Substitutions in an antibody Fv against a HicA family toxin

Our target is a bacterial addiction module toxin of the HicA family: MARLTEMTYLEVTRRLQIFGFRFYRQGKGSHELWVRDEDSVVIPVPNHRGKSIRKGTIRAIIREINVTVEEFMDSW

Our starting binder is an antibody Fv with a heavy and a light chain: VH: QVQLQESGPGLVKPSQTLSLTCSFSGFSLSDSFQGVGWIRQPSGKGLEWLAHIDWDDDKFYNPSLKSRLTISKDTSKNQVSLKITSVTAADTAVYFCAHINLLSELLRYWGQGTLVTVSS VL: DIQMTQSTSSLSASVGDRVTITCRASQSTDNDVNWYQQKPGKAVKLLILYTKILQSGVPSRFSGSGSGTDYTLTISSLQQEDFATYFCQQNHDGQYTFGQGTKLEIK

In silico complex, binder last:
Amino acid sequence: MARLTEMTYLEVTRRLQIFGFRFYRQGKGSHELWVRDEDSVVIPVPNHRGKSIRKGTIRAIIREINVTVEEFMDSW
Amino acid sequence: QVQLQESGPGLVKPSQTLSLTCSFSGFSLSDSFQGVGWIRQPSGKGLEWLAHIDWDDDKFYNPSLKSRLTISKDTSKNQVSLKITSVTAADTAVYFCAHINLLSELLRYWGQGTLVTVSS
Amino acid sequence: DIQMTQSTSSLSASVGDRVTITCRASQSTDNDVNWYQQKPGKAVKLLILYTKILQSGVPSRFSGSGSGTDYTLTISSLQQEDFATYFCQQNHDGQYTFGQGTKLEIK
Repeated sequence: MARLTEMTYLEVTRRLQIFGFRFYRQGKGSHELWVRDEDSVVIPVPNHRGKSIRKGTIRAIIREINVTVEEFMDSW
Repeated sequence: QVQLQESGPGLVKPSQTLSLTCSFSGFSLSDSFQGVGWIRQPSGKGLEWLAHIDWDDDKFYNPSLKSRLTISKDTSKNQVSLKITSVTAADTAVYFCAHINLLSELLRYWGQGTLVTVSS
Repeated sequence: DIQMTQSTSSLSASVGDRVTITCRASQSTDNDVNWYQQKPGKAVKLLILYTKILQSGVPSRFSGSGSGTDYTLTISSLQQEDFATYFCQQNHDGQYTFGQGTKLEIK
């Protein structure tokens, strides 16, 4: 059973791409807007140079893209 | 699927406190970045945001109404409440609650609204 | 405070017309504008998010554009079901600000 952990920006965005997301544009602050064209879900992803994305943010992302923690964590 | 439903008194006399409850399903305020907001629409007028409350109990109020508003949540009951004190006829409106995802800040899912009339 | 102004409160149009609804922010920010549709007796419906992105299920005849202070919603070929009130909206510092609405009426 996959467990949710802190992840790097690259680890999160790679998984988003597997679930159909693409970079759309820079949003406000350090957040990038990633979009899934199929259903128009937009995910603001923090890109803080050299820092991991916190578990709480990743959990909220997983909820928005409507997959299980296991499905998200098992995508490479 | 996210669903929200407002309940309120229908009729309130001037100077009283208006109390509204939003009951929802399909999300929980125990989950990070979830929130619930209140929006109203006076007859023949536009939409006016009143307040919202977040999963971490941060509260945001419309500055023009802040002194009269109190928002609160009961996470275990999936409910959010709004109180408006000292009501006048200007508070007659349809009141909506809506889901907020605080990552995106979007008001994606709305209730159907409940009419509140302030009349003597 | 940020104000959102829809200078036209009511617009008359016929089925098949191209319609443009405008919205102006009182200040330029890097925030986007969202658009909502309201029909009598119905829940408010999100149409356009982040200025240009159509919400899932929204017909492709709807489009959004704009930046800075000036934003538009365009309906390229008006349909019977599009007669409604349209609101623009922006989030700024945790506050949600709506335009006063533009009612689209049958001519």

Let's look at the site, numbering each chain sequentially rather than by an antibody convention. The heavy chain mostly faces a helical stretch of the target. Heavy Phe33 rests on Gly56, Thr57 and Ala60, heavy Leu103 sits against Pro44, Ala60 and Ile61, and heavy Asp31 and Asn101 meet Arg63 and Glu64, respectively. The light chain covers the target's strands, with light Leu49, Tyr50 and Ile53 gathered around Val42. Two basic target residues, Arg25 and Lys28, pair with light Asp32 and heavy Glu105.

All the structures and binding outcomes here are computed, not measured. Each round starts from the best design so far, which we'll call the working design.

Round 1. Relative to the starting design, heavy F33L is predicted to bind better. In CDR-H1, the phenylalanine spans target Gly56, Thr57 and Ala60. Leucine keeps only Ala60, but its neighbor, heavy Ser32, now reaches Gly56. The smaller side chain may let the loop settle more comfortably against the helix. We carry F33L forward.

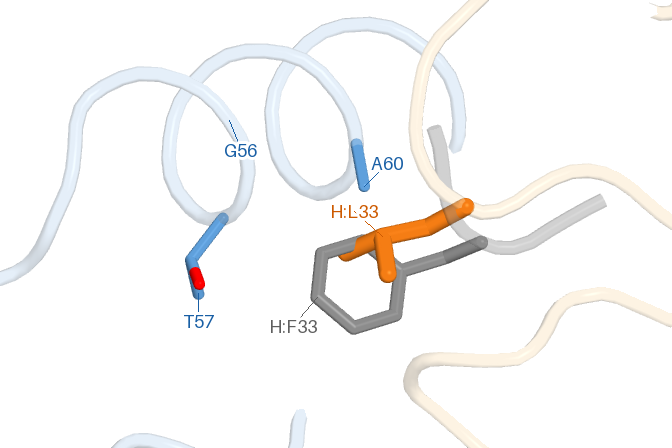
Heavy F33L beside target Gly56, Thr57 and Ala60, with the old side chain gray, the new one orange and target residues blue. These views use one predicted model apiece and draw its polar contacts as dashes; only those that persist from model to model count as bonds in the text.

Round 2. Heavy S104K, by prediction, leaves the binder holding the target far less tightly. This CDR-H3 serine only grazes target Pro44, and with lysine the complex has no reliable modeled arrangement. A long, charged side chain may be hard to accommodate in this version of the binder, but we have no contacts to confirm that. The working design is unchanged.

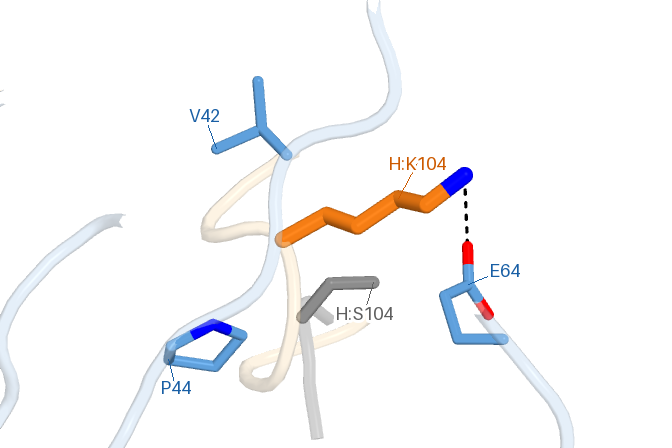
Heavy S104K with target Val42, Pro44 and Glu64.

Round 3. Heavy D31W together with light D32W greatly weakens predicted binding. Beforehand, heavy Asp31 only brushes target Arg63, while light Asp32 in CDR-L1 makes a salt bridge to target Arg25. Afterward, the binder cannot be placed with confidence. Trading that charge pair for a bulky ring is a plausible cost, though we can't separate the two substitutions. We keep neither.

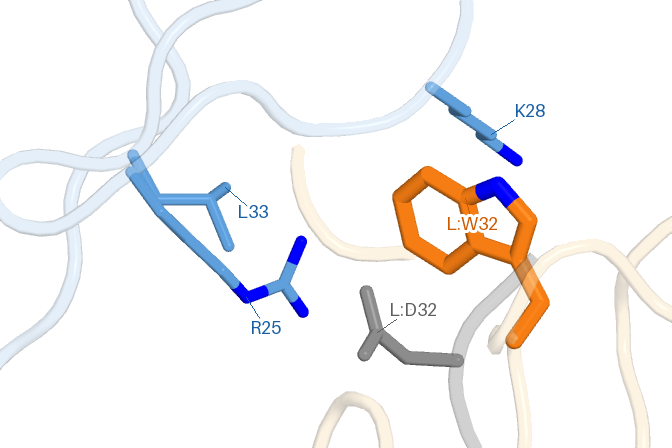
Light D32W, laid onto the earlier design's pose, with target Arg25, Lys28 and Leu33.

Round 4. Computed affinity after heavy L33H stands about level with that of the working design. Histidine leans on target Ala60 just as leucine does, which suggests that this contact can tolerate a more polar side chain of moderate size. With nothing gained, leucine stays.

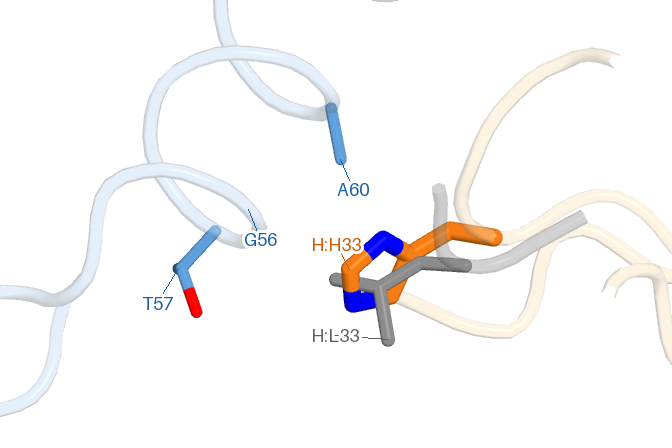
Heavy L33H next to target Gly56, Thr57 and Ala60.

Round 5. With heavy G26A and light S56R in place, the binder is expected to bind much as before. Heavy position 26 in CDR-H1 hardly reaches target Arg63 as either glycine or alanine. In CDR-L2, arginine lies against target Asp39 as serine did. You might expect a salt bridge from those opposite charges, but none appears. We leave both substitutions behind.

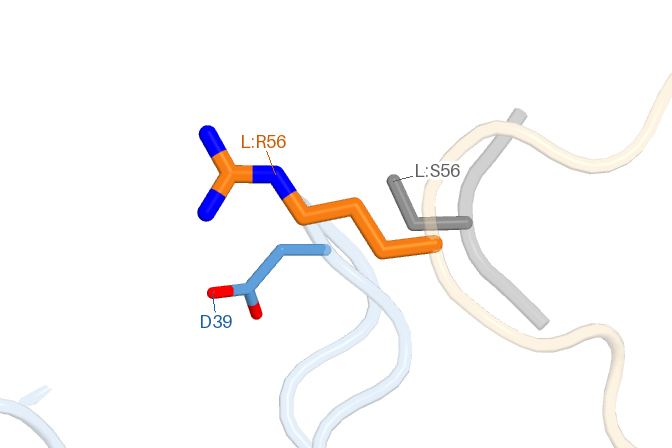
Light S56R beside target Asp39.

Round 6. Relative to the working design, light N91R is predicted to bind about the same. The CDR-L3 asparagine makes only glancing contact with target Lys28, and arginine finds no lasting partner. There seems to be little to lose, and the new positive charge may simply stay clear of the lysine. Asparagine remains.

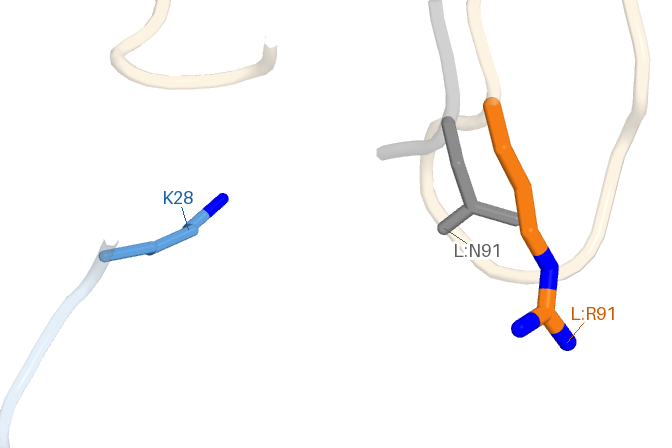
Light N91R with target Lys28.

Round 7. Light L54K leaves the modeled binder holding on about as tightly. This CDR-L2 residue hydrogen bonds to target Ser40 through its backbone, and lysine preserves the bond. That is probably why such a different side chain matters so little. We stay with leucine.

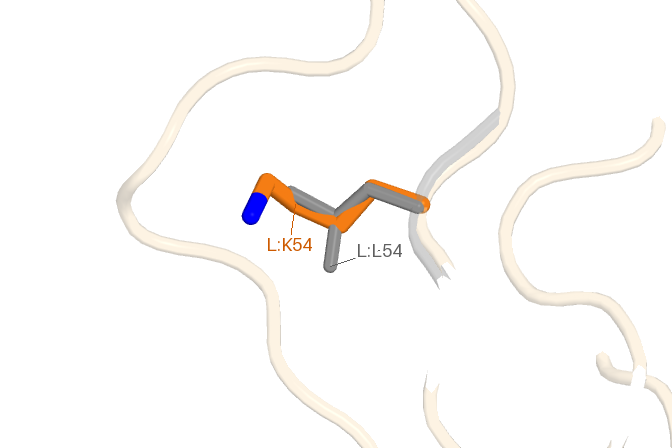
Light L54K, with no target residue close enough to be drawn.

Round 8. Heavy Q34V improves predicted binding. Neither glutamine nor valine does more than skim target Arg63, so look at the surroundings. Heavy Ser32 gains a backbone hydrogen bond to Arg63, and heavy Arg108 gains a salt bridge to target Glu64, while heavy Asn101 loses its packing against that glutamate. The compact, branched valine may act indirectly, by adjusting how CDR-H1 and CDR-H3 sit. Q34V joins the working design.

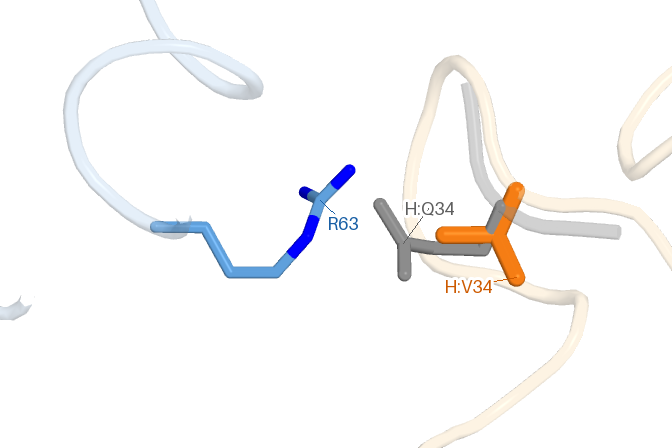
Heavy Q34V near target Arg63.

Round 9. After heavy D31E and heavy E105S, predicted affinity is roughly level with the working design's. The longer glutamate at position 31 adds a salt bridge to the existing contact with target Arg63. Serine at 105 gives up the bridge to target Lys28, although light Asn31 now touches that lysine and hydrogen bonds to it. Light Asp30 also loses its bond to the backbone of target Gly29. Gains and losses may cancel, and we adopt neither substitution.

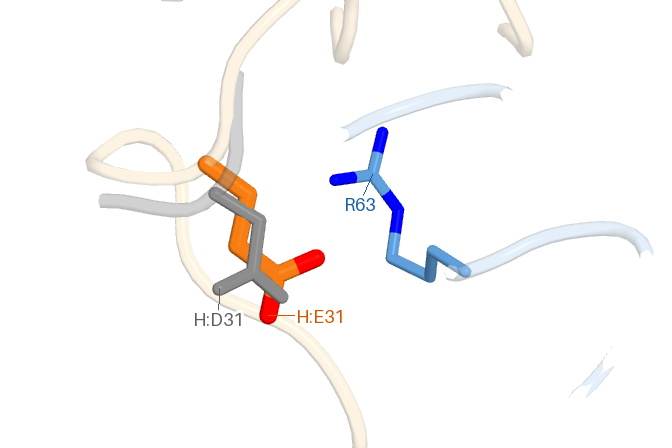
Heavy D31E with target Arg63.

Round 10. Once heavy N101K and light S56R are introduced, the binder is predicted to bind far more loosely. In CDR-H3, the asparagine's hydrogen bond to target Glu64 gives way to packing and a salt bridge from lysine. Light Arg56 makes fuller contact with target Asp39 than serine does. Both changes look attractive, so the contacts don't explain the result. We set the pair aside.

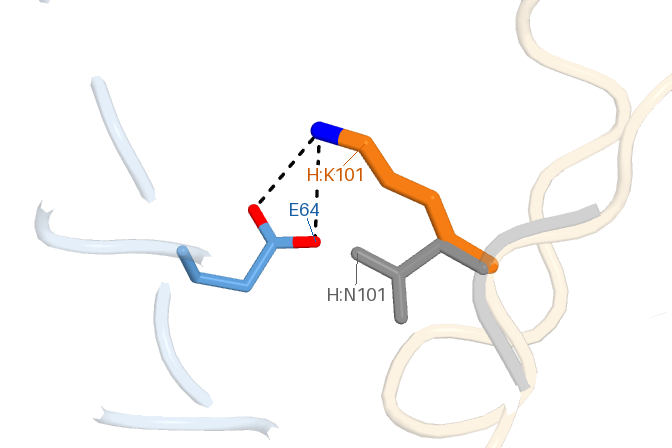
Heavy N101K beside target Glu64.

Round 11. Compared with the working design, heavy N101Y is expected to bind worse. Tyrosine lies against target Glu64 but lacks the asparagine's hydrogen bond. Elsewhere, heavy Ser104 comes off target Pro44, and light Asp30 loses its bond to the backbone of target Gly29. The ring may be large enough to shift the wider interface. We keep asparagine.

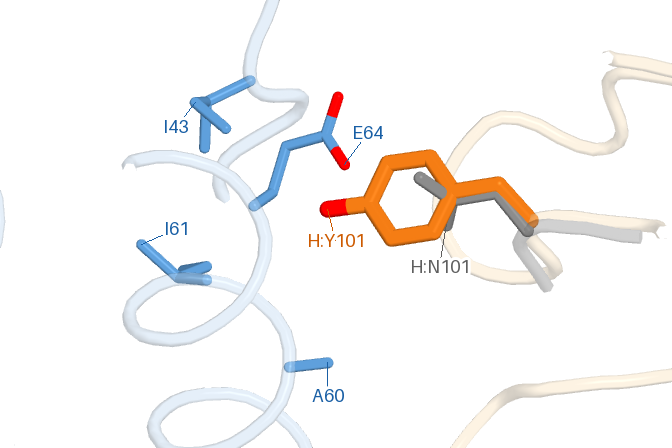
Heavy N101Y among target Ile43, Ala60, Ile61 and Glu64.

Round 12. Heavy N101K on its own is predicted to leave binding far weaker. Where asparagine offered a hydrogen bond to target Glu64, we now have no dependable complex to inspect. So lysine alone could account for the loss in round 10. Taken with tyrosine, it suggests that fit matters more here than complementary charge. The working design stands.

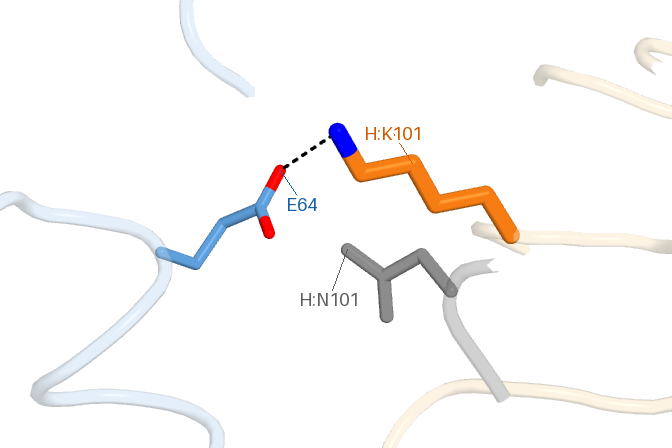
Heavy N101K with target Glu64.

Round 13. Heavy D31R weakens computed binding. Both side chains rest against target Arg63, but arginine brings one positive charge close to another. Repulsion is the likely cost, consistent with glutamate being tolerated here as part of round 9. Aspartate stays.

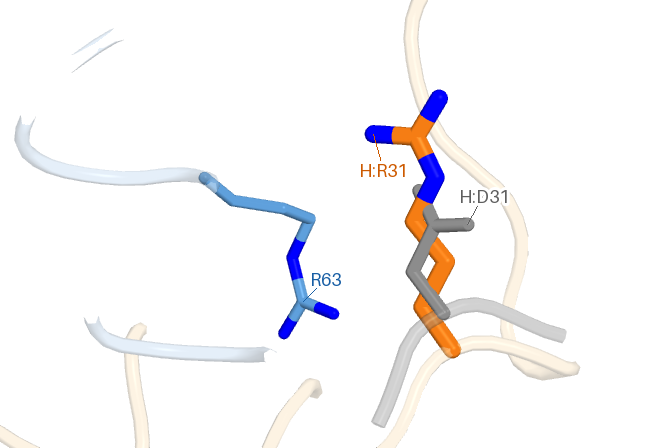
Heavy D31R next to target Arg63.

Round 14. Predicted affinity after heavy S104K and light N31D stands far above that of the working design. Heavy Ser104 lies against target Pro44. Lysine keeps that contact, hydrogen bonds to the backbone of target Val42, and stretches along Glu64 to form a salt bridge. In CDR-L1, Asn31 scarcely meets target Lys28, whereas aspartate packs against it and pairs with its charge. Light Tyr50 and Asn91 also gain backbone hydrogen bonds to target Arg25 and Lys28, respectively. Remember that S104K alone fared very badly in round 2. The difference could come from light N31D, from heavy Q34V adopted in between, or from both. We carry the two new substitutions forward without crediting either alone.

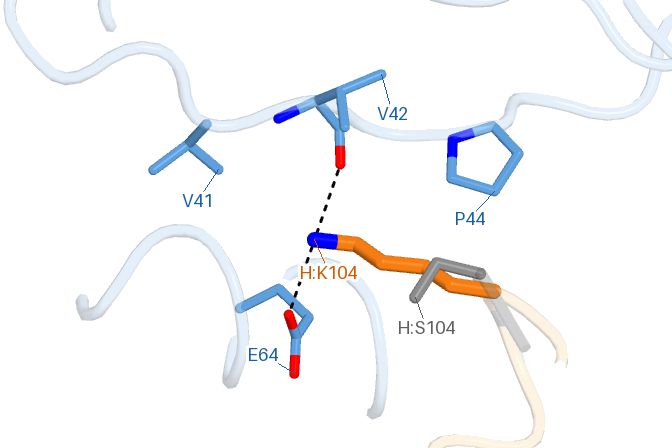
Heavy S104K with target Val41, Val42, Pro44 and Glu64.

Round 15. With light Y50T in place, the binder is expected to bind much more loosely. This CDR-L2 tyrosine covers target Leu33 and Val42, and its backbone bonds to target Arg25. The threonine variant yields no trustworthy binding geometry. Most likely the short side chain cannot cover the hydrophobic patch as the ring does. We retain tyrosine.

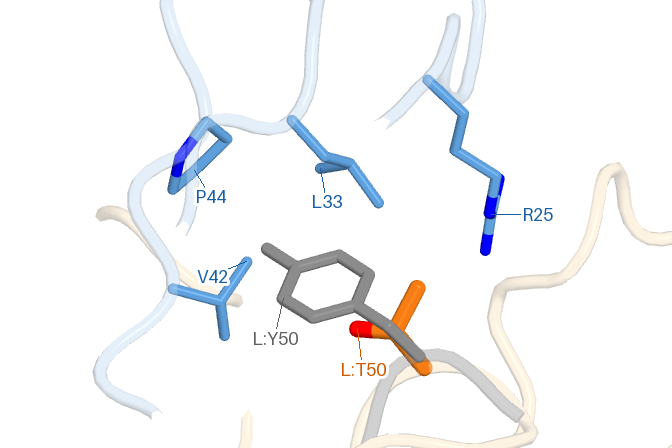
Light Y50T, laid onto the earlier design's pose, with target Arg25, Leu33, Val42 and Pro44.

Round 16. Relative to the working design, heavy L33F with heavy E105D is predicted to bind worse. Heavy Leu33 by now contacts target Thr57 and Ala60, and phenylalanine adds Gly56. The shorter aspartate keeps the salt bridge to target Lys28, but elsewhere light Leu49 loses its contact with target Val42. The result agrees with the preference for leucine in round 1, although either substitution could contribute. Neither is kept.

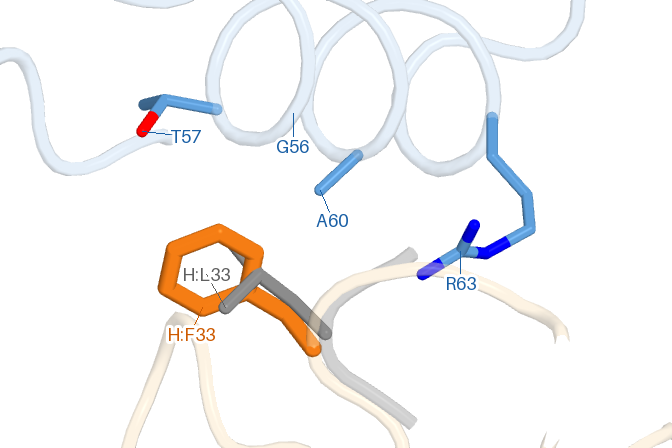
Heavy L33F beside target Gly56, Thr57, Ala60 and Arg63.

Round 17. Heavy L103T, by prediction, leaves the binder holding on far less tightly. The CDR-H3 leucine nestles against target Pro44, Ala60 and Ile61, where strand meets helix. With threonine, the binder's placement becomes uncertain. A smaller, more polar side chain probably leaves this nonpolar surface poorly covered. Leucine stays.

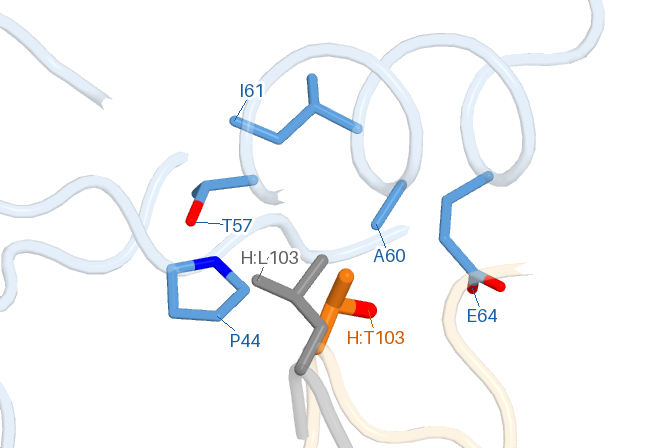
Heavy L103T, laid onto the earlier design's pose, with target Pro44, Thr57, Ala60, Ile61 and Glu64.

The best of the series is therefore the design from round 14, which is predicted to bind far better than the start. It carries heavy F33L, Q34V and S104K, along with light N31D: VH: QVQLQESGPGLVKPSQTLSLTCSFSGFSLSDSLVGVGWIRQPSGKGLEWLAHIDWDDDKFYNPSLKSRLTISKDTSKNQVSLKITSVTAADTAVYFCAHINLLKELLRYWGQGTLVTVSS VL: DIQMTQSTSSLSASVGDRVTITCRASQSTDDDVNWYQQKPGKAVKLLILYTKILQSGVPSRFSGSGSGTDYTLTISSLQQEDFATYFCQQNHDGQYTFGQGTKLEIK

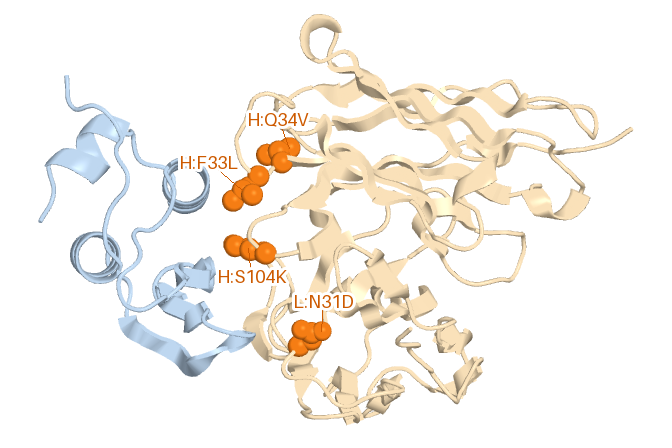
The whole final complex, with the target pale blue, the binder pale orange and the side chains that differ from the start as orange spheres.

So what does this target want? The predictions favor two hydrophobic anchors: leucine at heavy 103 against target Pro44, Ala60 and Ile61, and tyrosine at light 50 over target Leu33 and Val42. Beside the helix, they favor a medium-sized side chain at heavy 33, either leucine or histidine, and valine over glutamine at heavy 34.

Around those anchors, the favored design matches the target's charges. Light Asp32 meets target Arg25, and light Asp31 and heavy Glu105 share target Lys28. Target Glu64 takes a hydrogen bond from the small, neutral heavy Asn101 and salt bridges from heavy Arg108 and Lys104, though we see that lysine succeed only alongside heavy Val34 and light Asp31.

The substitutions tried at heavy 26 and light 54, 56 and 91 offer no predicted gain. What the predictions tell us to avoid is shrinking either anchor to threonine, putting lysine or tyrosine at heavy 101, facing target Arg63 with an arginine at heavy 31, or replacing heavy Asp31 and light Asp32 together with tryptophan.